The site on this target, a glucose/sorbosone dehydrogenase domain-containing protein from Flavobacteriales, poses a problem of mixed chemistry. It is built almost entirely of loops, in which charged side chains and exposed backbone lie among hydrophobic groups. A helical minibinder, here 83 residues long, has to cover the nonpolar patches without leaving polar groups buried and unpaired.

Target sequence: MKKYTNKLIILFVILFYSAHTTSQDLKYKIIIDNLDVPWSFVFLPDNSILINERKGELIHFKNGRKTKIKNLPNIISKNQGGLLDIELHPNFKENKWIYISYTSSNDESQGMNTTILRFKIQNYTAINQEIIYKATPNSKRSIHFGSRMVFDKENYLFFSIGDRGNRDLNPQNINRDGGKIYRLHDDGRIPIDNPFVDEKNSKKAIFSYGHRNPQGMIYDEEKDEIWIHEHGPRGGDEINIIKSGGNYGWPLASYGINYIGTKFTNETSILGMIDPIHYWIPSIAPSGMVIVKNSNYQSLNGSILIGSLKFQYLHQCVIKNGKIIKENKLFKEIGRVRSIEFDNDKNIYIGVENLGIIKLIE

Starting binder sequence: DNEEEFEKAMMKALAEALKEIKKAIKKGDKNFNYSKLYKELLKTFQKEAKKHGVDPNSPNTQRLLRQFFRMLGEAQEAQRKQQ

Modelled complex:
Amino acid sequence: MKKYTNKLIILFVILFYSAHTTSQDLKYKIIIDNLDVPWSFVFLPDNSILINERKGELIHFKNGRKTKIKNLPNIISKNQGGLLDIELHPNFKENKWIYISYTSSNDESQGMNTTILRFKIQNYTAINQEIIYKATPNSKRSIHFGSRMVFDKENYLFFSIGDRGNRDLNPQNINRDGGKIYRLHDDGRIPIDNPFVDEKNSKKAIFSYGHRNPQGMIYDEEKDEIWIHEHGPRGGDEINIIKSGGNYGWPLASYGINYIGTKFTNETSILGMIDPIHYWIPSIAPSGMVIVKNSNYQSLNGSILIGSLKFQYLHQCVIKNGKIIKENKLFKEIGRVRSIEFDNDKNIYIGVENLGIIKLIE
Amino acid sequence: DNEEEFEKAMMKALAEALKEIKKAIKKGDKNFNYSKLYKELLKTFQKEAKKHGVDPNSPNTQRLLRQFFRMLGEAQEAQRKQQ
């Protein structure tokens, strides 16, 4: 009996110790400093970095040197608007396509909206510029532009445009841009299997509707799923899994209230509308989003990472069976975490407002 | 038949919703809750779909609902332009 008791005690200690050793402190290193709003960034194949500053500058960082890319389109930098997302085409090594989302206008008196553009860089100059999508109508509101972009496994481009502050007309009406997730071919052609292509007067690029202001998007290749997060008003930030043709309920179903404390709906769920898989009350003001799989970060595998603008930390959502089962706060008080990206070796970097780009170290 | 009676009920509900919008605009009601009006339309839609044995989640039924919301939004915008 004592021999087996000692083996059971040793096994129990090993199992208990293994559970405790999966929790390690993460550290960070500042890789690029002196950035204002690093809204998005990507690593090039040579491990240099392209960074979008919201104020309208695209920066190439290589060998410690920042160089501005020339010949960008006219970008309106106002309130939440400016130079926003940047993404490489999945076949960038061969085709050199770079995609940006930004705030545009032909005439500021008519207002502004979100534009998706692709281009190539040659000699620090943006060339071969092609508009992929230009949202209409313009409006003078300078909020809720979206506009994170991802590619799926078939190289369809997904992106968002927020409701532009017109919650009553834009999100629920498929004949208007705003409050939507979009799906296009990588060259801007309308996919023939988009859910609303046969609807009279629809915006044919719409993939889902009833959204407020998506601020993060990922493609989970294993599940062939698009995940987003979006800002609610006072409370009611959500995580949604995007289905073709889905209605996500904004503003008819929401967990939030008006900023002055009054309700605009009593419903958090409506039959025929798709509920979030997760929500926050109070809001965390999420920004950026990545899914972590098979990384050197032992404590982060199986998680989604999200920046918290409001509470100034990196948020971890632990995922099991498609559900968030646990949430952790990383780097409390580090600053407004605006963006999260991988390098070519799957190291994790975050963009922090008024600080820079920081590499996570385990 | 059941689908025809359902459509008639939904057209009546839409007409009533448009009248409420017109009243709100005429009164200058800056606090009019369009989201509540859309919710009431959805409740009527689900009630009439159940009453007439129509699947509320079918693609054709959802298309009808989207067409109604589009018409409602267009009427709201047209009424605002007349002010």

All structures and binding outcomes here are computer predictions, not measurements.

In the starting model, the binder's second helix runs from target Asp168 past Leu252 to the loop bearing Glu267 and Leu271. Its third helix offers arginines to target Glu199 and Asn175, and a glutamate to target Arg176. Each variant is made from the baseline, the best design so far, and is compared with it.

## Variant 1: Y38V+G73H

Y38V+G73H is predicted to be damaging. In the baseline, binder Tyr38 on helix 2 rests against target Leu252, and Gly73 on helix 3 lies just within reach of target Leu169 and Asn173. The variant cannot be placed reliably on the target, so its contacts are unknown. Valine may be too short, or histidine may crowd a spot that glycine leaves open. Neither mutation is kept.

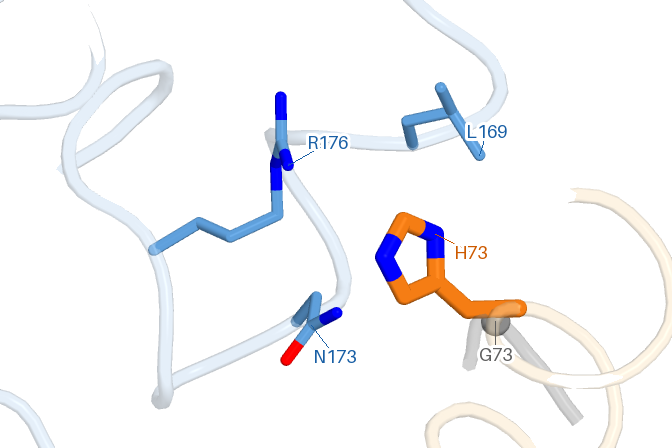
G73H near target Leu169, Asn173 and Arg176, with the old side chain gray, the new one orange and target residues blue. Only one of the repeated predictions is pictured each time, with dashes for its possible hydrogen bonds; some don't hold up in repeat predictions, and the text doesn't count them.

## Variant 2: F69H+R70Q

The pair F69H+R70Q comes out behind in the prediction. On helix 3, binder Phe69 grazes target Gln172 and Asn173, while Arg70 lies against target Asn175. The variant makes one position more polar and removes the charge from the other, but its placement is too uncertain to show which change matters. The starting design remains the baseline.

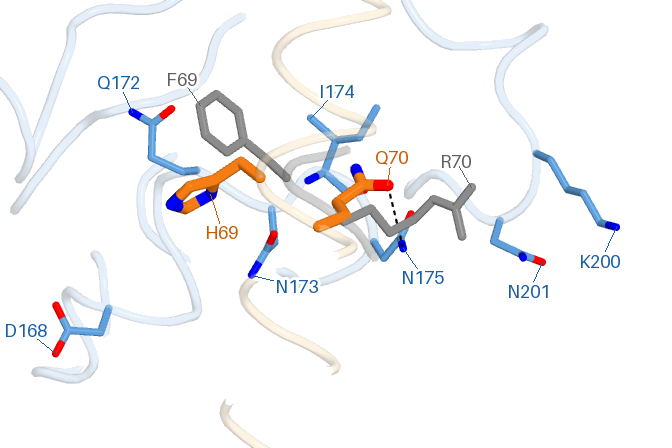
F69H and R70Q beside target Gln172, Asn173, Ile174 and Asn175.

## Variant 3: N33Y+R63H

With N33Y+R63H, the design falls behind in the prediction. The binder's loop residue Asn33 only brushes target Phe264, whereas Arg63 on helix 3 forms a salt bridge with target Glu199. Histidine is shorter than arginine and mostly uncharged, so a lost ion pair is a plausible cause. Without a dependable model of the complex, the tyrosine cannot be excluded, and both mutations are dropped.

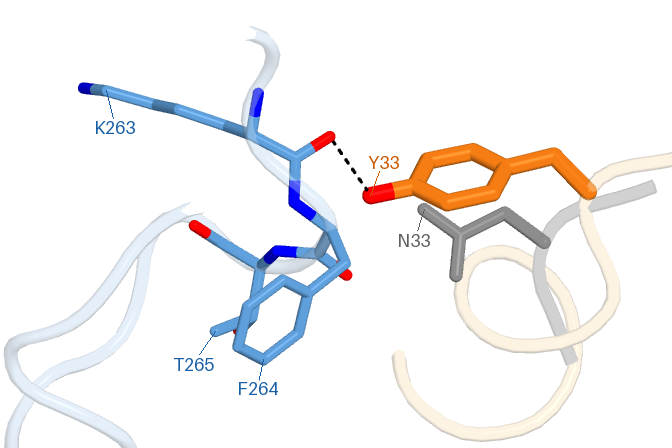
N33Y near target Lys263, Phe264 and Thr265.

## Variant 4: N57V

N57V is predicted to be strongly advantageous. Binder Asn57, in the loop between helices 2 and 3, makes only glancing contact with target Gly272. Valine settles against both Gly272 and Leu271. Elsewhere, binder Lys39 gains a hydrogen bond to the backbone of target Phe264, and binder Tyr38 loses its contact with target Leu252.

Because this is a single mutation, the gain belongs to it. A likely reason is that a compact nonpolar group can cover the leucine and nestle beside the glycine without the cost of stripping water from an amide. This variant becomes the baseline.

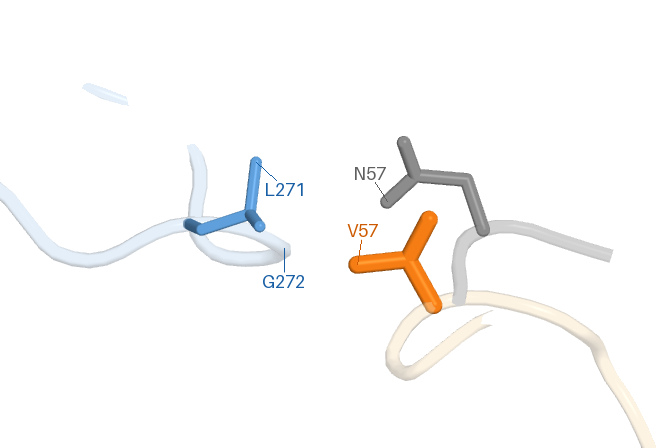
N57V beside target Leu271 and Gly272.

## Variant 5: S35I+L65Y

S35I+L65Y comes out ahead in the prediction. In the current baseline, binder Ser35 on helix 2 only skims target Asp168 and Phe264. Isoleucine reaches farther, meeting Asp168 and Leu252. Binder position 65 on helix 3 has no persistent target contact as either leucine or tyrosine.

The surroundings also adjust. Binder Gln46 donates a hydrogen bond to the backbone of target Leu271, while Lys39 loses its bond to target Phe264, and Tyr38 and Leu42 draw away from target Asp168 and Leu252, respectively. Added nonpolar contact at position 35 is the more visible explanation, but an indirect effect of Tyr65 is possible. Both mutations are carried forward.

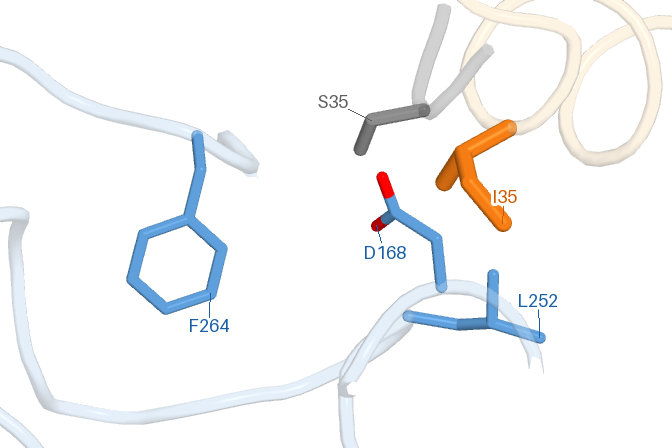
S35I among target Asp168, Leu252 and Phe264.

## Variant 6: I35M+L42F

The combination I35M+L42F is predicted to be damaging. Methionine at binder position 35 keeps the contacts with target Asp168 and Leu252 and adds Pro251. Farther along helix 2, phenylalanine presses against target Ile270 and Met273, which Leu42 hardly reaches. The contacts therefore do not explain the result. Methionine's flexibility or the ring's bulk may carry a cost, a reminder that touching more of the target need not mean fitting it better. The baseline stands.

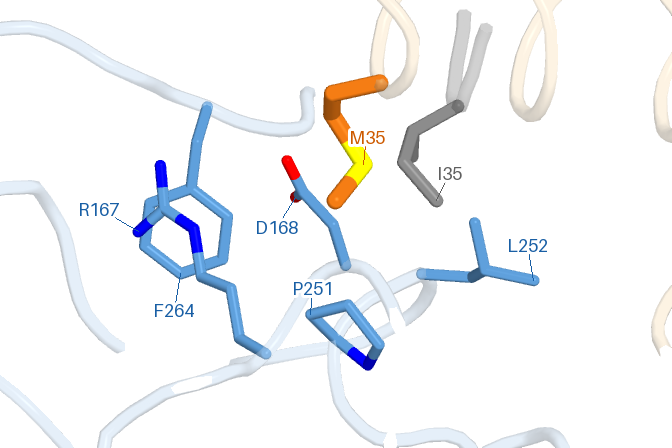
I35M among target Arg167, Asp168, Pro251, Leu252 and Phe264.

## Variant 7: K39S+R66L

K39S+R66L is predicted to be tolerated, finishing about level with the baseline. Binder Lys39 on helix 2 contacts target Leu252 and hydrogen-bonds to Thr265, whereas serine only brushes Leu252 and Glu267. Binder Arg66 on helix 3 lies against target Ile174, Phe196 and Tyr209, with a salt bridge to Glu199 and a hydrogen bond to Tyr209. Leucine retains only the packing with Ile174 and Tyr209.

These polar interactions may contribute little overall, since they compete with water, or the two mutations may offset each other. With no gain, neither is adopted.

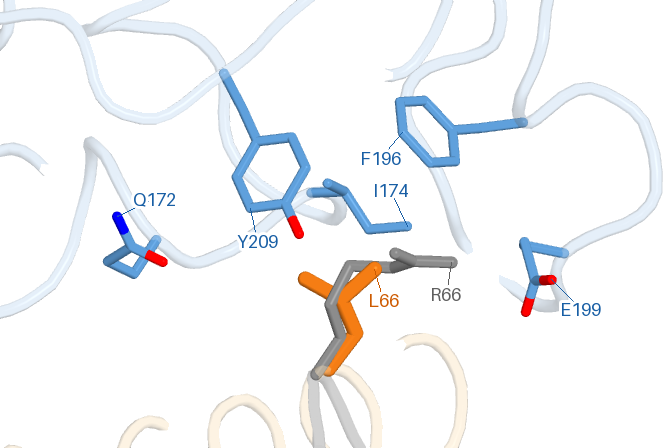
R66L near target Ile174, Phe196, Glu199 and Tyr209.

## Variant 8: Y38L+E74K

The prediction puts Y38L+E74K ahead. Binder residue 38 touches target Leu252 both as tyrosine and as leucine, and residue 74 on helix 3 makes no lasting target contact with either charge. Binder Glu77 gains a salt bridge to target Arg176, while binder Ile35 loses contact with target Leu252.

Leucine may fit Leu252 more neatly than the larger tyrosine or the shorter valine of variant 1. Alternatively, the charge reversal at 74 may help position Glu77. The two effects cannot be separated, and both mutations enter the baseline.

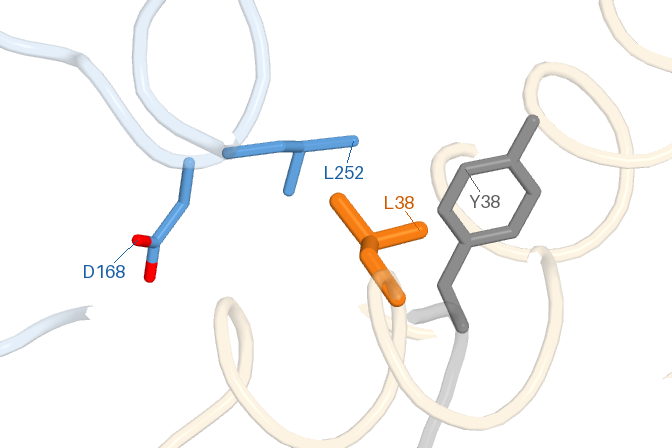
Y38L beside target Asp168 and Leu252.

## Variant 9: Y34F+Q76Y

Y34F+Q76Y is predicted to be severely damaging. Both binder positions face target Asp168: Tyr34 on helix 2 rests against it, and Gln76 on helix 3 approaches it lightly. The variant removes a hydroxyl on one side and adds a bulky ring on the other. Either could upset the fit around the carboxylate, but no reliable bound arrangement emerges to show how. Both are discarded.

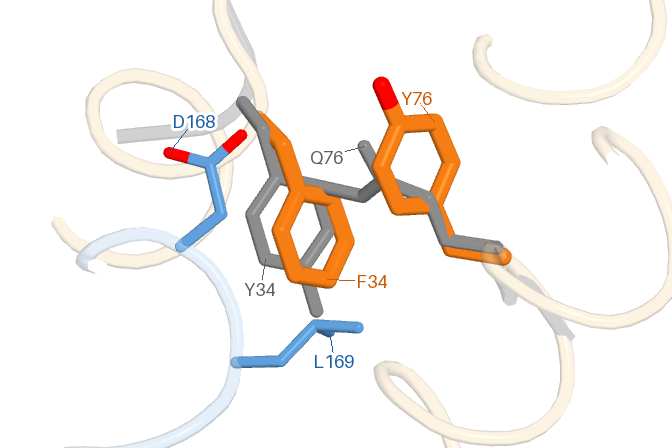
Y34F and Q76Y near target Asp168 and Leu169, with the variant laid onto the earlier design's pose.

## Variant 10: R70V

On its own, R70V comes out behind in the prediction. Valine still touches target Asn175, as binder Arg70 does, but other contacts shift. Binder Leu42 reaches target Ile270, and Tyr65 and Phe69 engage target Gln172, the tyrosine through a hydrogen bond. In exchange, binder Gln46 and Arg66 lose their hydrogen bonds to target Leu271 and Tyr209, and Glu77 leaves target Leu169.

A long, charged side chain may suit this polar edge better than valine, which is also a poorer helix former. Arg70 stays.

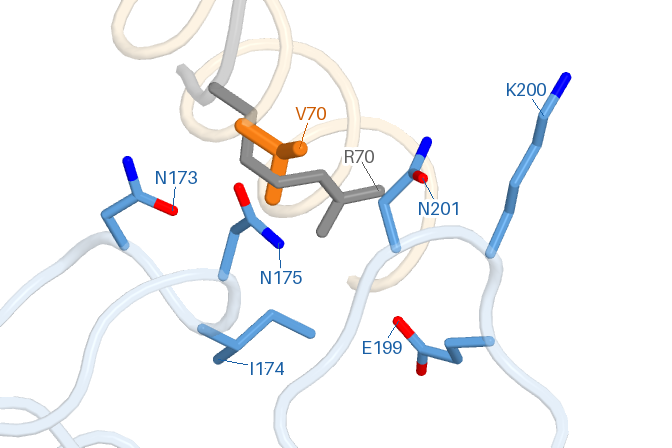
R70V near target Asn173, Ile174, Asn175 and Glu199.

## Variant 11: D55N+R70V

D55N+R70V falls far behind in the prediction. Val70 again contacts target Asn175, and binder Arg66 and Glu77 lose the same interactions as before, although Lys74 gains a hydrogen bond to target Asn201. Binder loop residue 55 has no sustained target contact in either form.

The loss is larger than with R70V alone, which implicates D55N, though the contacts do not say why. Perhaps the aspartate helps shape the loop that presents Val57. The baseline is unchanged.

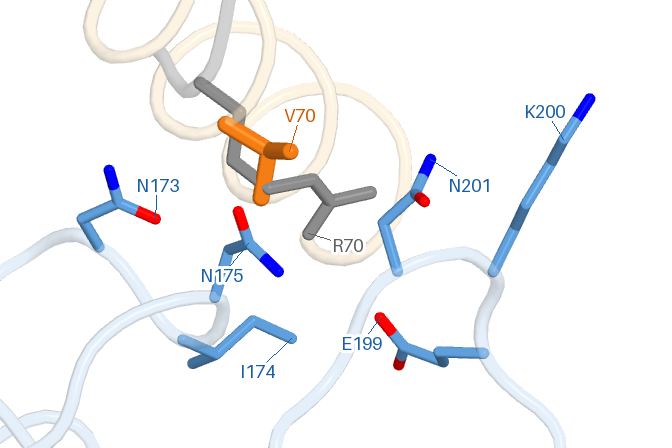
R70V, in the variant that also carries D55N, near target Asn175, Glu199 and Asn201.

## Variant 12: E4D+Y34F

Together, E4D+Y34F are predicted to be damaging. Binder residue 4, on helix 1, holds no regular contact with the target before or after. Phe34 lies against target Asp168 just as Tyr34 does. The missing hydroxyl is a reasonable suspect, but aspartate could also weaken helix 1. Neither mutation is retained.

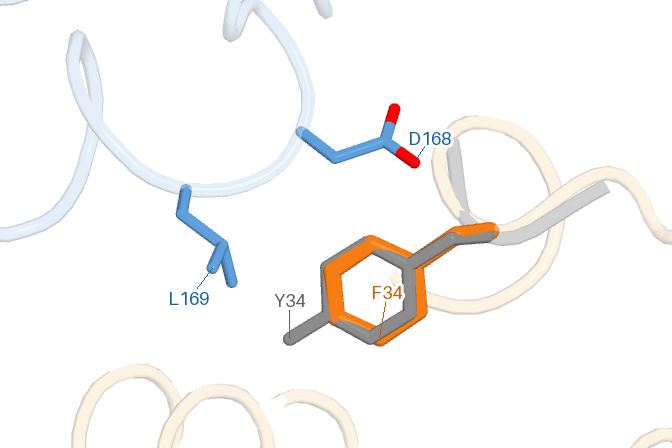
Y34F, in the variant that also carries E4D, beside target Asp168 and Leu169.

## Variant 13: F69V

F69V is tolerated in the prediction, with no clear change. Binder Phe69 only grazes target Gln172, Asn173 and Leu252, while valine sits more closely against the first two. Binder Leu42 gains contact with target Ile270 and Met273, and Tyr65 hydrogen-bonds to target Gln172, but Gln46 and Arg66 lose their hydrogen bonds to target Leu271 and Tyr209. Gains and losses appear to balance, so the ring seems dispensable. The baseline keeps Phe69.

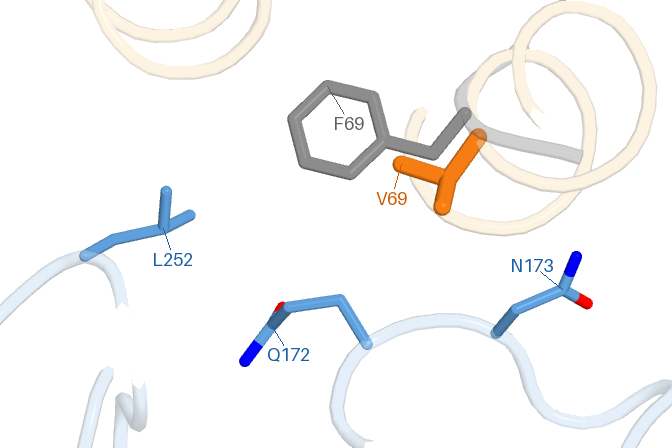
F69V near target Gln172, Asn173 and Leu252.

## Variant 14: N33M+L38W

For N33M+L38W, the predicted effect is damaging. Methionine brings binder position 33 into faint contact with target Phe264, which Asn33 does not hold in this baseline. Tryptophan at binder position 38 keeps target Leu252 and extends to Gln172. The result would fit a space better sized for leucine than for a large ring, though Met33 may share the blame. Both are set aside.

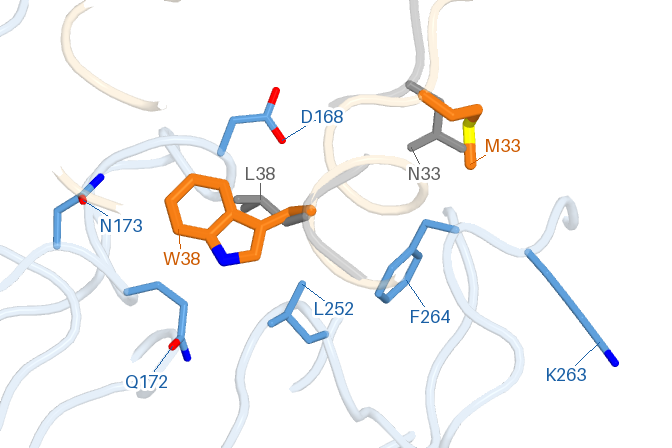
L38W and N33M near target Gln172, Leu252 and Phe264.

## Variant 15: Y34F

Y34F alone comes out behind in the prediction. The binder's ring still rests on target Asp168, so the loss traces to removal of the hydroxyl. No hydrogen bond to the target is evident for that group, but it may make a better neighbor for a carboxylate than a bare ring does. This mutation could account for variant 12, and the steeper fall of variant 9 suggests an added cost from Q76Y. Tyr34 is kept.

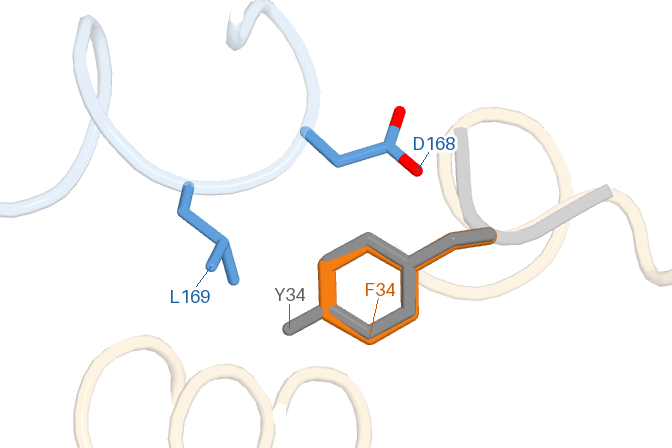
Y34F beside target Asp168 and Leu169.

## What the target asks of a binder

The best design is variant 8, which carries S35I+Y38L+N57V+L65Y+E74K. It comes out far ahead of the start in the prediction, and its interface is modelled with confidence.

Final binder sequence: DNEEEFEKAMMKALAEALKEIKKAIKKGDKNFNYIKLLKELLKTFQKEAKKHGVDPVSPNTQRLYRQFFRMLGKAQEAQRKQQ

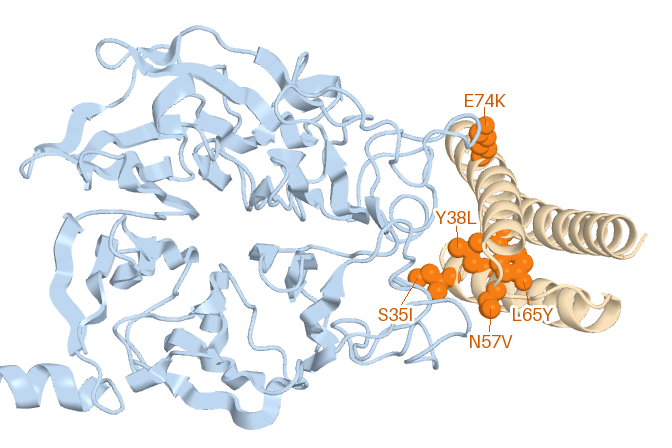
The final complex, with the target pale blue, the binder pale orange and side chains that differ from the start as orange spheres.

The predictions favor modest, branched hydrophobic side chains on the target's nonpolar patches. The clearest case is binder Val57 against target Leu271 and Gly272. Ile35, which in the final model meets target Arg167, Pro251 and Phe264, and Leu38, against target Leu252, follow the same pattern, although each arrives with a second mutation.

Beside polar target residues, the predictions favor keeping polar character, with Tyr34 at target Asp168 and Arg70 at target Asn175. Binder Gln46 bonds to the backbone of target Leu271, Arg63 lies against target Glu199, and Glu77 and Arg80 form salt bridges with target Arg176 and Asp168, though none of these is tested alone. Binder Lys39 and Arg66 are well connected yet can be replaced together at little predicted cost, and position 69 accepts valine.

The changes to avoid, on these predictions, are removing the hydroxyl of Tyr34, putting valine at 70 and, at least alongside that valine, neutralizing Asp55. Evidence from paired mutations also argues, less firmly, against larger side chains at binder positions 33, 42, 73 and 76, methionine at 35 and tryptophan at 38.